Side-chain swaps in a minibinder against the regulatory protein GemA

The site on GemA, a regulatory protein from Pseudomonadota, poses a problem of mixed chemistry. Aliphatic side chains and a tryptophan lie among acidic and basic residues, so a binder has to cover nonpolar surface while accommodating the charges around it. All structures and binding effects described here come from computation, and none has been measured.

Target sequence: MPRAEPDSLRRACAPADVTQPMPIGDGGHARGHEEMTMDARRRRLIAQAHLAAKQAGCVDEEDRRAVQRIVTGKSSCLDMTVAELVRLIDHWGKLGAQVRASAPEAAQAPGMVTRWQLATIERLAWEMGWDDGLEDARLVAFLRRTARVDAARWLTREAASSVISGLSRWKRQRAKREVSA

Starting binder: SPVDDMLGPLRRALRRNDAAALARGIFTVAEYMNARQIREIKREVAKFPTDNEELKQRVLKQLEALERKKKREEA

Structure prediction before any mutation:
């Protein structure tokens, strides 16, 4: 059944150190420096991936590992390349994580809604019970009222931020009503 | 397989009535799976037991919409 050993996550955060013996004053110390730099970068990315998963709300270890396998083909961050770790962190960023995700900026139209904002809007709408995606009539009504657009793709970046805040606030208010009932 | 990997998270989320976790799973499906894989997930999710049939039907509706979208993109 479920994996019941949370200690295995410590390997991803506790480096199995690769500190090599370093002869005094030799070219070996230059190679050791490069290995430590690459290892330090990998350790940082692994820590960022774990933080991003937590920020996105994915706290169940089995769920996190399943997502990691889907996104990278590997269940453990220790087995991932730098490129795979970056892809995983980007995935968590699309789900709401804020840890140093580099949003696509310069390659998109200036000031327009980002793909990350659109994904967030769609996700929040679904959580509200609005099942027809970005074109759901209730979401469109909200967009017309709050941002004066007929569709989420026409939002400016600032308006999209306001829409996200409003949806998040409404979701929280609705959740309070359901708990009080 | 990615399908097999997604079924556990979706089953757990539905059992817990966790709409946020379901939304994350559906988004992951949307990003990484093709129409055939989505159809497979839809078929398996339909079999999941639940005390919240309404939520299950909302998930199935979203998976169906994603399957249709993927079919259009693959055509």

In the starting model, binder helix 1 lies along the target stretch from D60 to I70. Helix 2 reaches target H91, K94 and L95 and, together with helix 4, surrounds target W126. Each step is made on, and compared with, the best design so far, called the template.

The first step combines G25N and V29L in binder helix 2 and is predicted to be advantageous. Neither position has a steady target contact before or after, and binder R58 and K61 lose some packing around target D131, so the contacts do not explain the gain. Replacing glycine may steady the helix, and leucine generally suits helices better than valine, but neither swap is tested alone. Both enter the template.

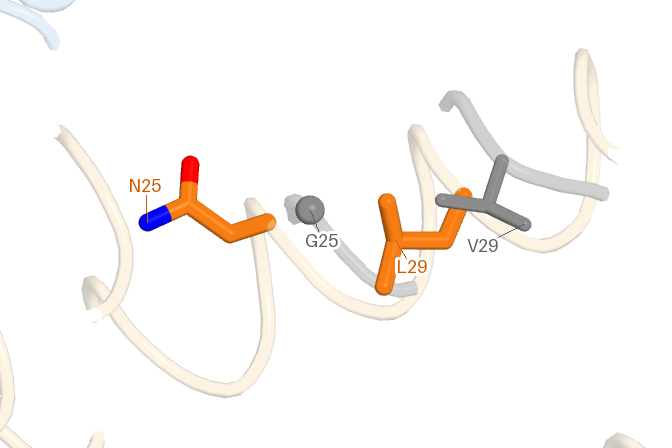
G25N and V29L, with no target residue near enough to draw; close-ups show old side chains in gray, new ones in orange and target residues in blue. Here and below, any dashes link polar atoms that lie close in one sampled model; a bond that most other predictions lack is treated as absent in the text.

The next step, A23L with L66M, is predicted to be tolerated. Binder A23 in helix 2 rests against target R123, whereas the longer leucine lies against W126 and E127. Position 66 in helix 4 has no steady target contact with either side chain. The leucine appears to exchange one contact surface for another, and the template stays as it is.

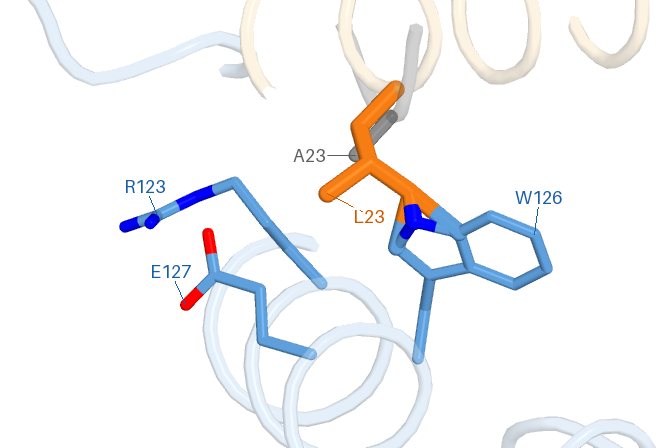
A23L beside target R123, W126 and E127.

With A20V and F27W, both in helix 2, the design is predicted to bind far more weakly. Position 20 only grazes target E127 as alanine or valine. Binder F27 nestles against target H91, K94, L95 and A119; tryptophan keeps the last three but trades H91 for W126, and binder R24 loses its hydrogen bond to the backbone of target G57. The larger ring may fit poorly here, although a cost from valine cannot be excluded. The pair is discarded.

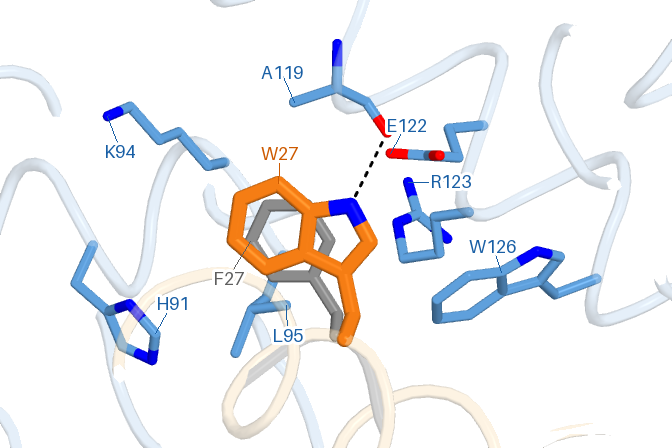
F27W among target H91, K94, L95, A119, E122, R123 and W126.

P9L, in helix 1, is predicted to tighten binding. Proline touches target D63 and A66, and leucine keeps both while reaching V67. Binder D5 and M33 gain packing on target A66 and I70, respectively, and binder R16 moves its salt bridge from D60 to D63. Leucine plausibly covers this nonpolar patch more fully, and it also restores a backbone amide hydrogen that proline cannot offer a helix. The swap is carried forward.

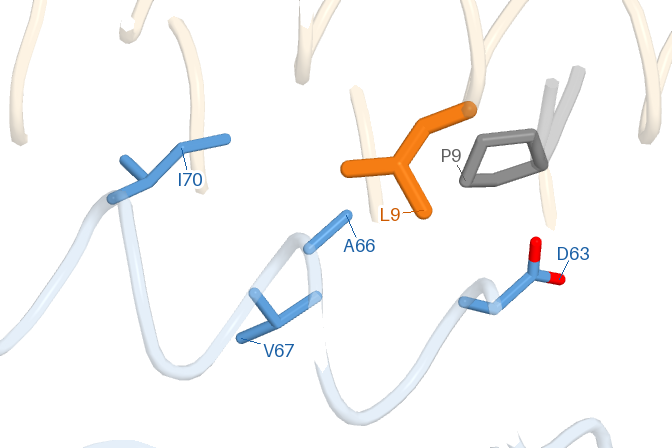
P9L facing target D63, A66, V67 and I70.

Y32W leaves predicted binding essentially unchanged. The binder tyrosine in helix 2 lies on target I70 and V71. Tryptophan does the same, adding contact with R87 and a hydrogen bond to H91. Either aromatic ring seems adequate for this aliphatic surface, and the extra contacts bring no evident benefit. The template keeps tyrosine.

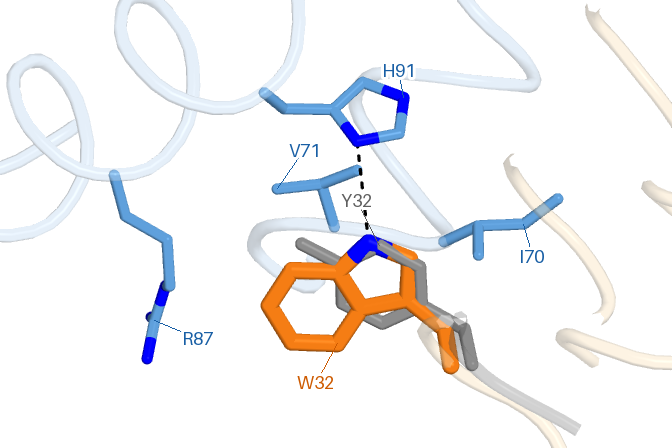
Y32W with target I70, V71, R87 and H91.

Together, R12M and K61S are predicted to be severely damaging. Binder R12 in helix 1 forms salt bridges with target E62 and D63, while K61 in helix 4 lies against D131 and pairs with D132. Neither replacement holds a steady contact, and binder F27 moves from H91, K94 and L95 toward E122 and W126. Losing positive charge opposite both acidic patches is a plausible cause, but this step cannot apportion the loss. Neither swap is kept.

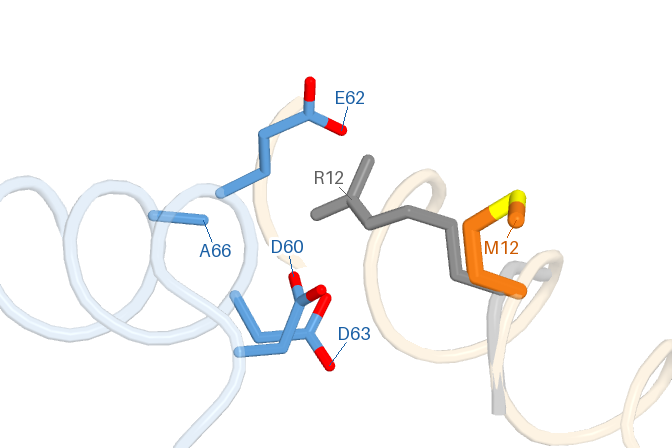
R12M opposite target D60, E62, D63 and A66.

The combination of A23I and V59M is predicted to be tolerated. In this template binder A23 touches target R123, W126 and E127, of which isoleucine retains only W126. In helix 4, V59 leans on W126 and methionine does not. The binder shifts, with its L22 leaving the tryptophan and its Q62 meeting it, which suggests that the ring can be covered in more than one way. The template is unchanged.

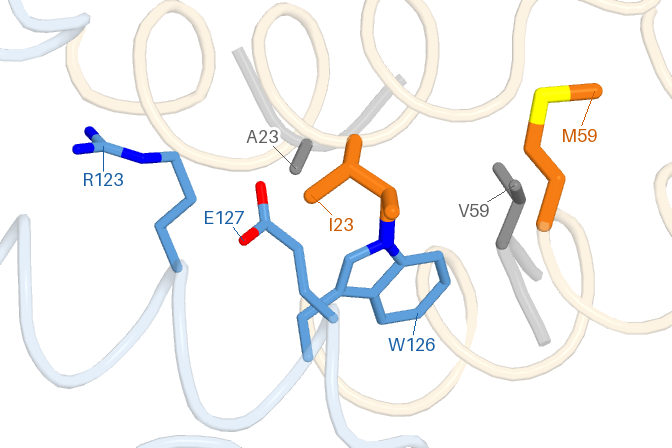
A23I and V59M near target R123, W126 and E127.

Weaker binding is predicted for R15S with R24F. Position 15 in helix 1 has no steady target contact in either form. Binder R24 in helix 2 lies against target G57 and L95 and hydrogen-bonds to the G57 backbone. Phenylalanine keeps L95 and reaches R123 but cannot donate that bond. This is the more visible explanation, though the swaps are not separated, and both are dropped.

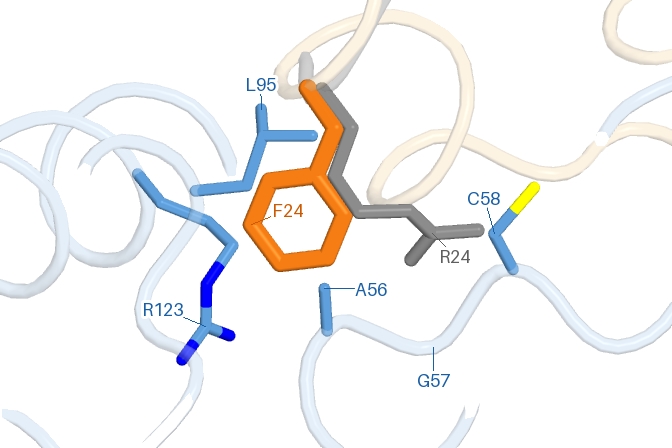
R24F with target A56, G57, C58, L95 and R123.

D5N with L9F, both in helix 1, is predicted to weaken binding greatly. Asparagine preserves the packing of binder D5 on target A66, R69 and I70 but, being neutral, loses the salt bridge to R69. Phenylalanine at position 9 keeps D63 and V67 and gives up A66. Binder R24 also loses its hold on target G57. The lost charge, the bulkier ring or both could be responsible, and the template retains D5 and L9.

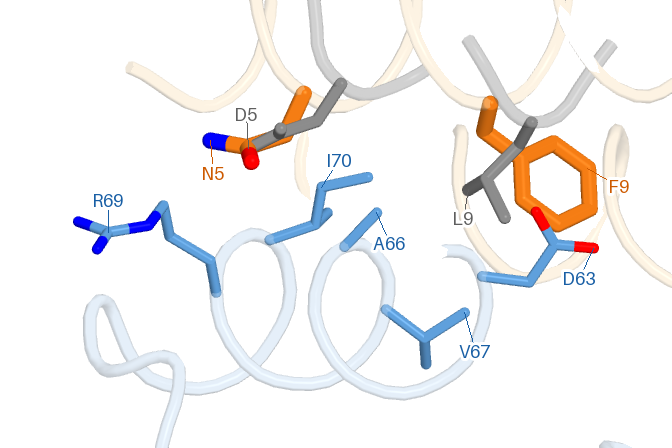
D5N and L9F along target D63, A66, V67, R69 and I70.

The single swap L9Q is predicted to be damaging. Where leucine covers target D63, A66 and V67, glutamine merely brushes R69. The binder settles differently: its D5 loses the salt bridge to R69, and its R24 turns to target E62 and D63. A polar amide seems a poor partner for the alanine and valine of this patch, and leucine stays.

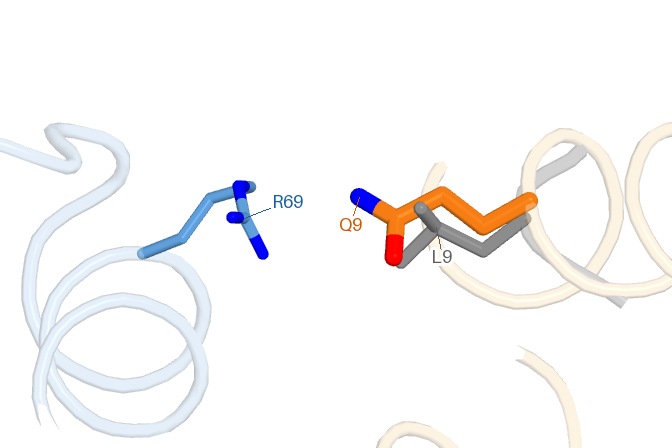
L9Q near target R69, with the old binder superimposed on the new pose.

R12G is predicted to be tolerated, even though glycine gives up the salt bridges from binder R12 to target E62 and D63. These bridges appear dispensable, perhaps because solvent-exposed ion pairs often add little net energy. The earlier loss with R12M and K61S therefore more likely reflects K61S, something particular to methionine, or the combination. With no gain, the template keeps R12.

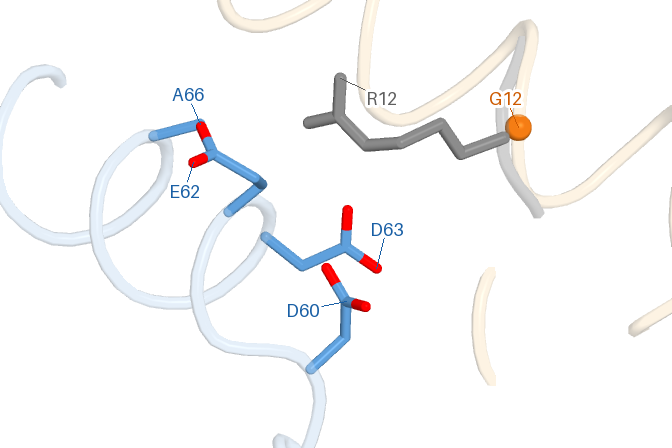
R12G opposite target D60, E62, D63 and A66.

On its own, L9F makes little difference to predicted binding. The ring again touches target D63 and V67 without the contact leucine makes with A66, so a larger hydrophobic side chain seems acceptable here. By comparison, the large loss from the earlier pair points to D5N and the missing salt bridge to target R69, at least when position 9 is phenylalanine. Leucine remains in the template.

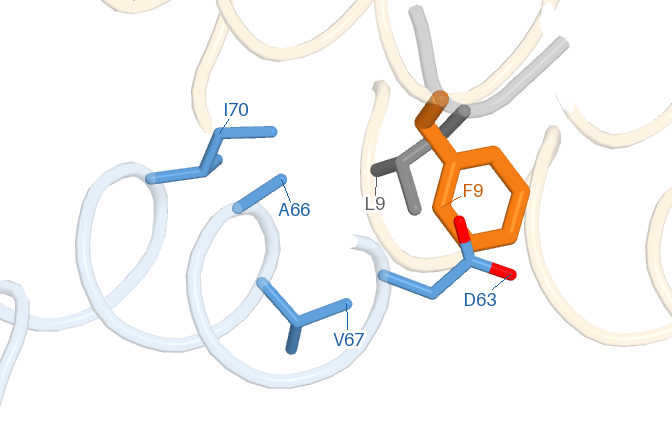
L9F facing target D63, A66, V67 and I70.

A19F, in helix 2, is also predicted to be neutral. Alanine and phenylalanine alike only skim target W126 and E127, so the added ring finds little to cover. Binder F27 drifts from H91 and K94 toward E122 and W126, as it does with R12G, which suggests that this movement alone carries little cost. The swap is not adopted.

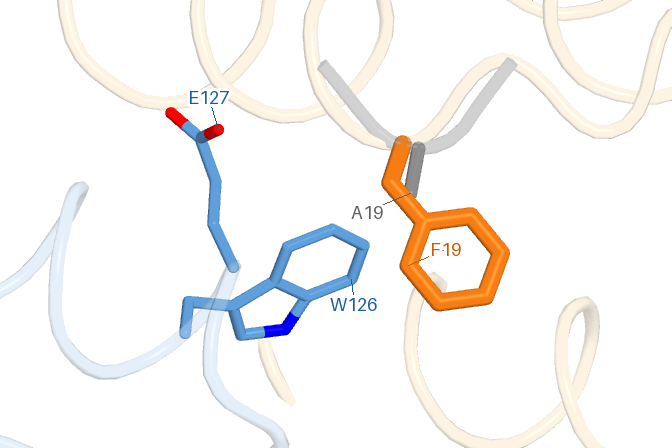
A19F near target W126 and E127.

The L9E variant is predicted to bind more weakly. Glutamate retains none of the contacts that leucine makes with target D63, A66 and V67. As with glutamine, the binder is displaced and its D5 parts from target R69. Repulsion by D63 may contribute, but since the neutral amide also loses ground, the absence of hydrophobic packing is the simpler inference. The template keeps L9.

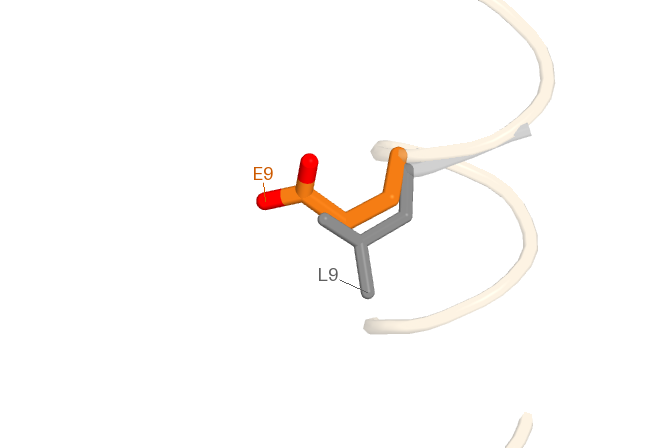
L9E with the old binder superimposed on the new pose and no target residue near enough to draw.

A20S, in helix 2, is predicted to be advantageous. Alanine hardly reaches target E127, whereas serine forms a hydrogen bond with it, and binder A23 gives up its own contact with that glutamate. A small hydroxyl donor suits a carboxylate and probably accounts for the gain, offering a bond that neither alanine nor the earlier valine side chain can make. S20 joins the template.

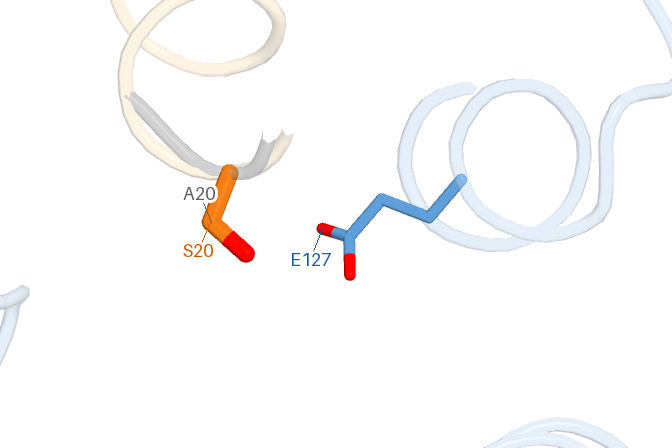
A20S beside target E127.

N17S has no appreciable predicted effect. This binder loop position makes no steady target contact as asparagine or serine, which is consistent with the outcome. Binder F27 again moves from target H91 and K94 toward E122, R123 and W126. The swap is left out.

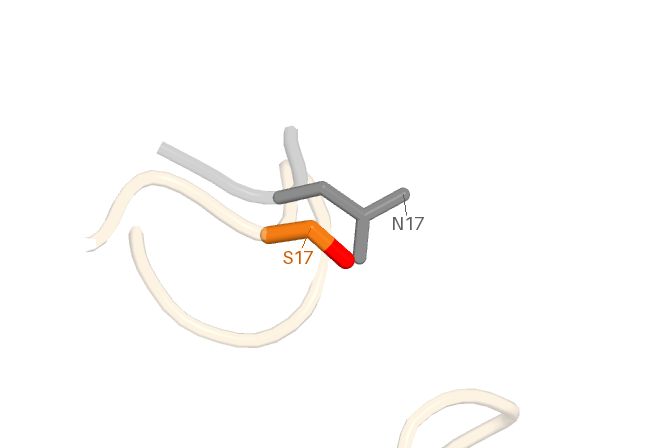
N17S, with no target residue near enough to draw.

The best design overall carries P9L, A20S, G25N and V29L. It is predicted to bind much more tightly than the starting binder, and its interface is modelled with confidence.

Final binder: SPVDDMLGLLRRALRRNDASALARNIFTLAEYMNARQIREIKREVAKFPTDNEELKQRVLKQLEALERKKKREEA

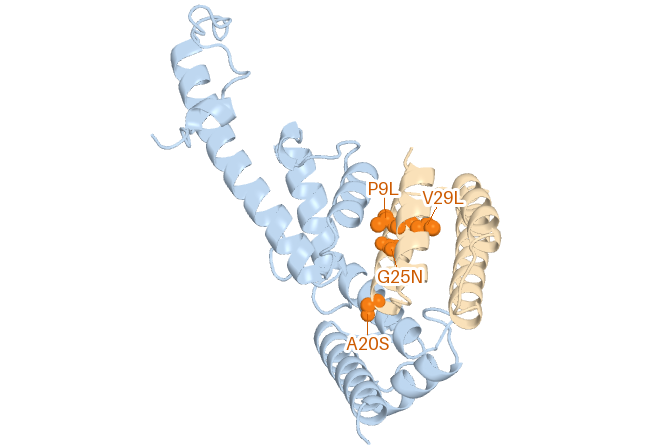
The final complex, with the target in pale blue, the binder in pale orange and side chains that differ from the start as orange spheres.

The predictions favor a binder that covers the nonpolar patches of GemA and places selected polar groups at their edges. Binder position 9 wants a hydrophobic side chain against target V67, with leucine and phenylalanine comparable and glutamine or glutamate to be avoided. Position 5 is best kept acidic opposite target R69, and position 20 benefits from a small hydrogen-bond donor facing E127. Either tyrosine or tryptophan at position 32 serves target I70 and V71, while binder L22, A23, L55, R58 and V59 surround target W126 in the final model.

On the less certain evidence of paired swaps, the predictions also favor keeping binder F27 against target H91, K94, L95 and A119, R24 at the G57 backbone, and K61 opposite D132, as well as N25 and L29 away from direct contact. The salt bridges of binder R12 appear optional, and added bulk at positions 19, 23 and 32 brings no predicted gain.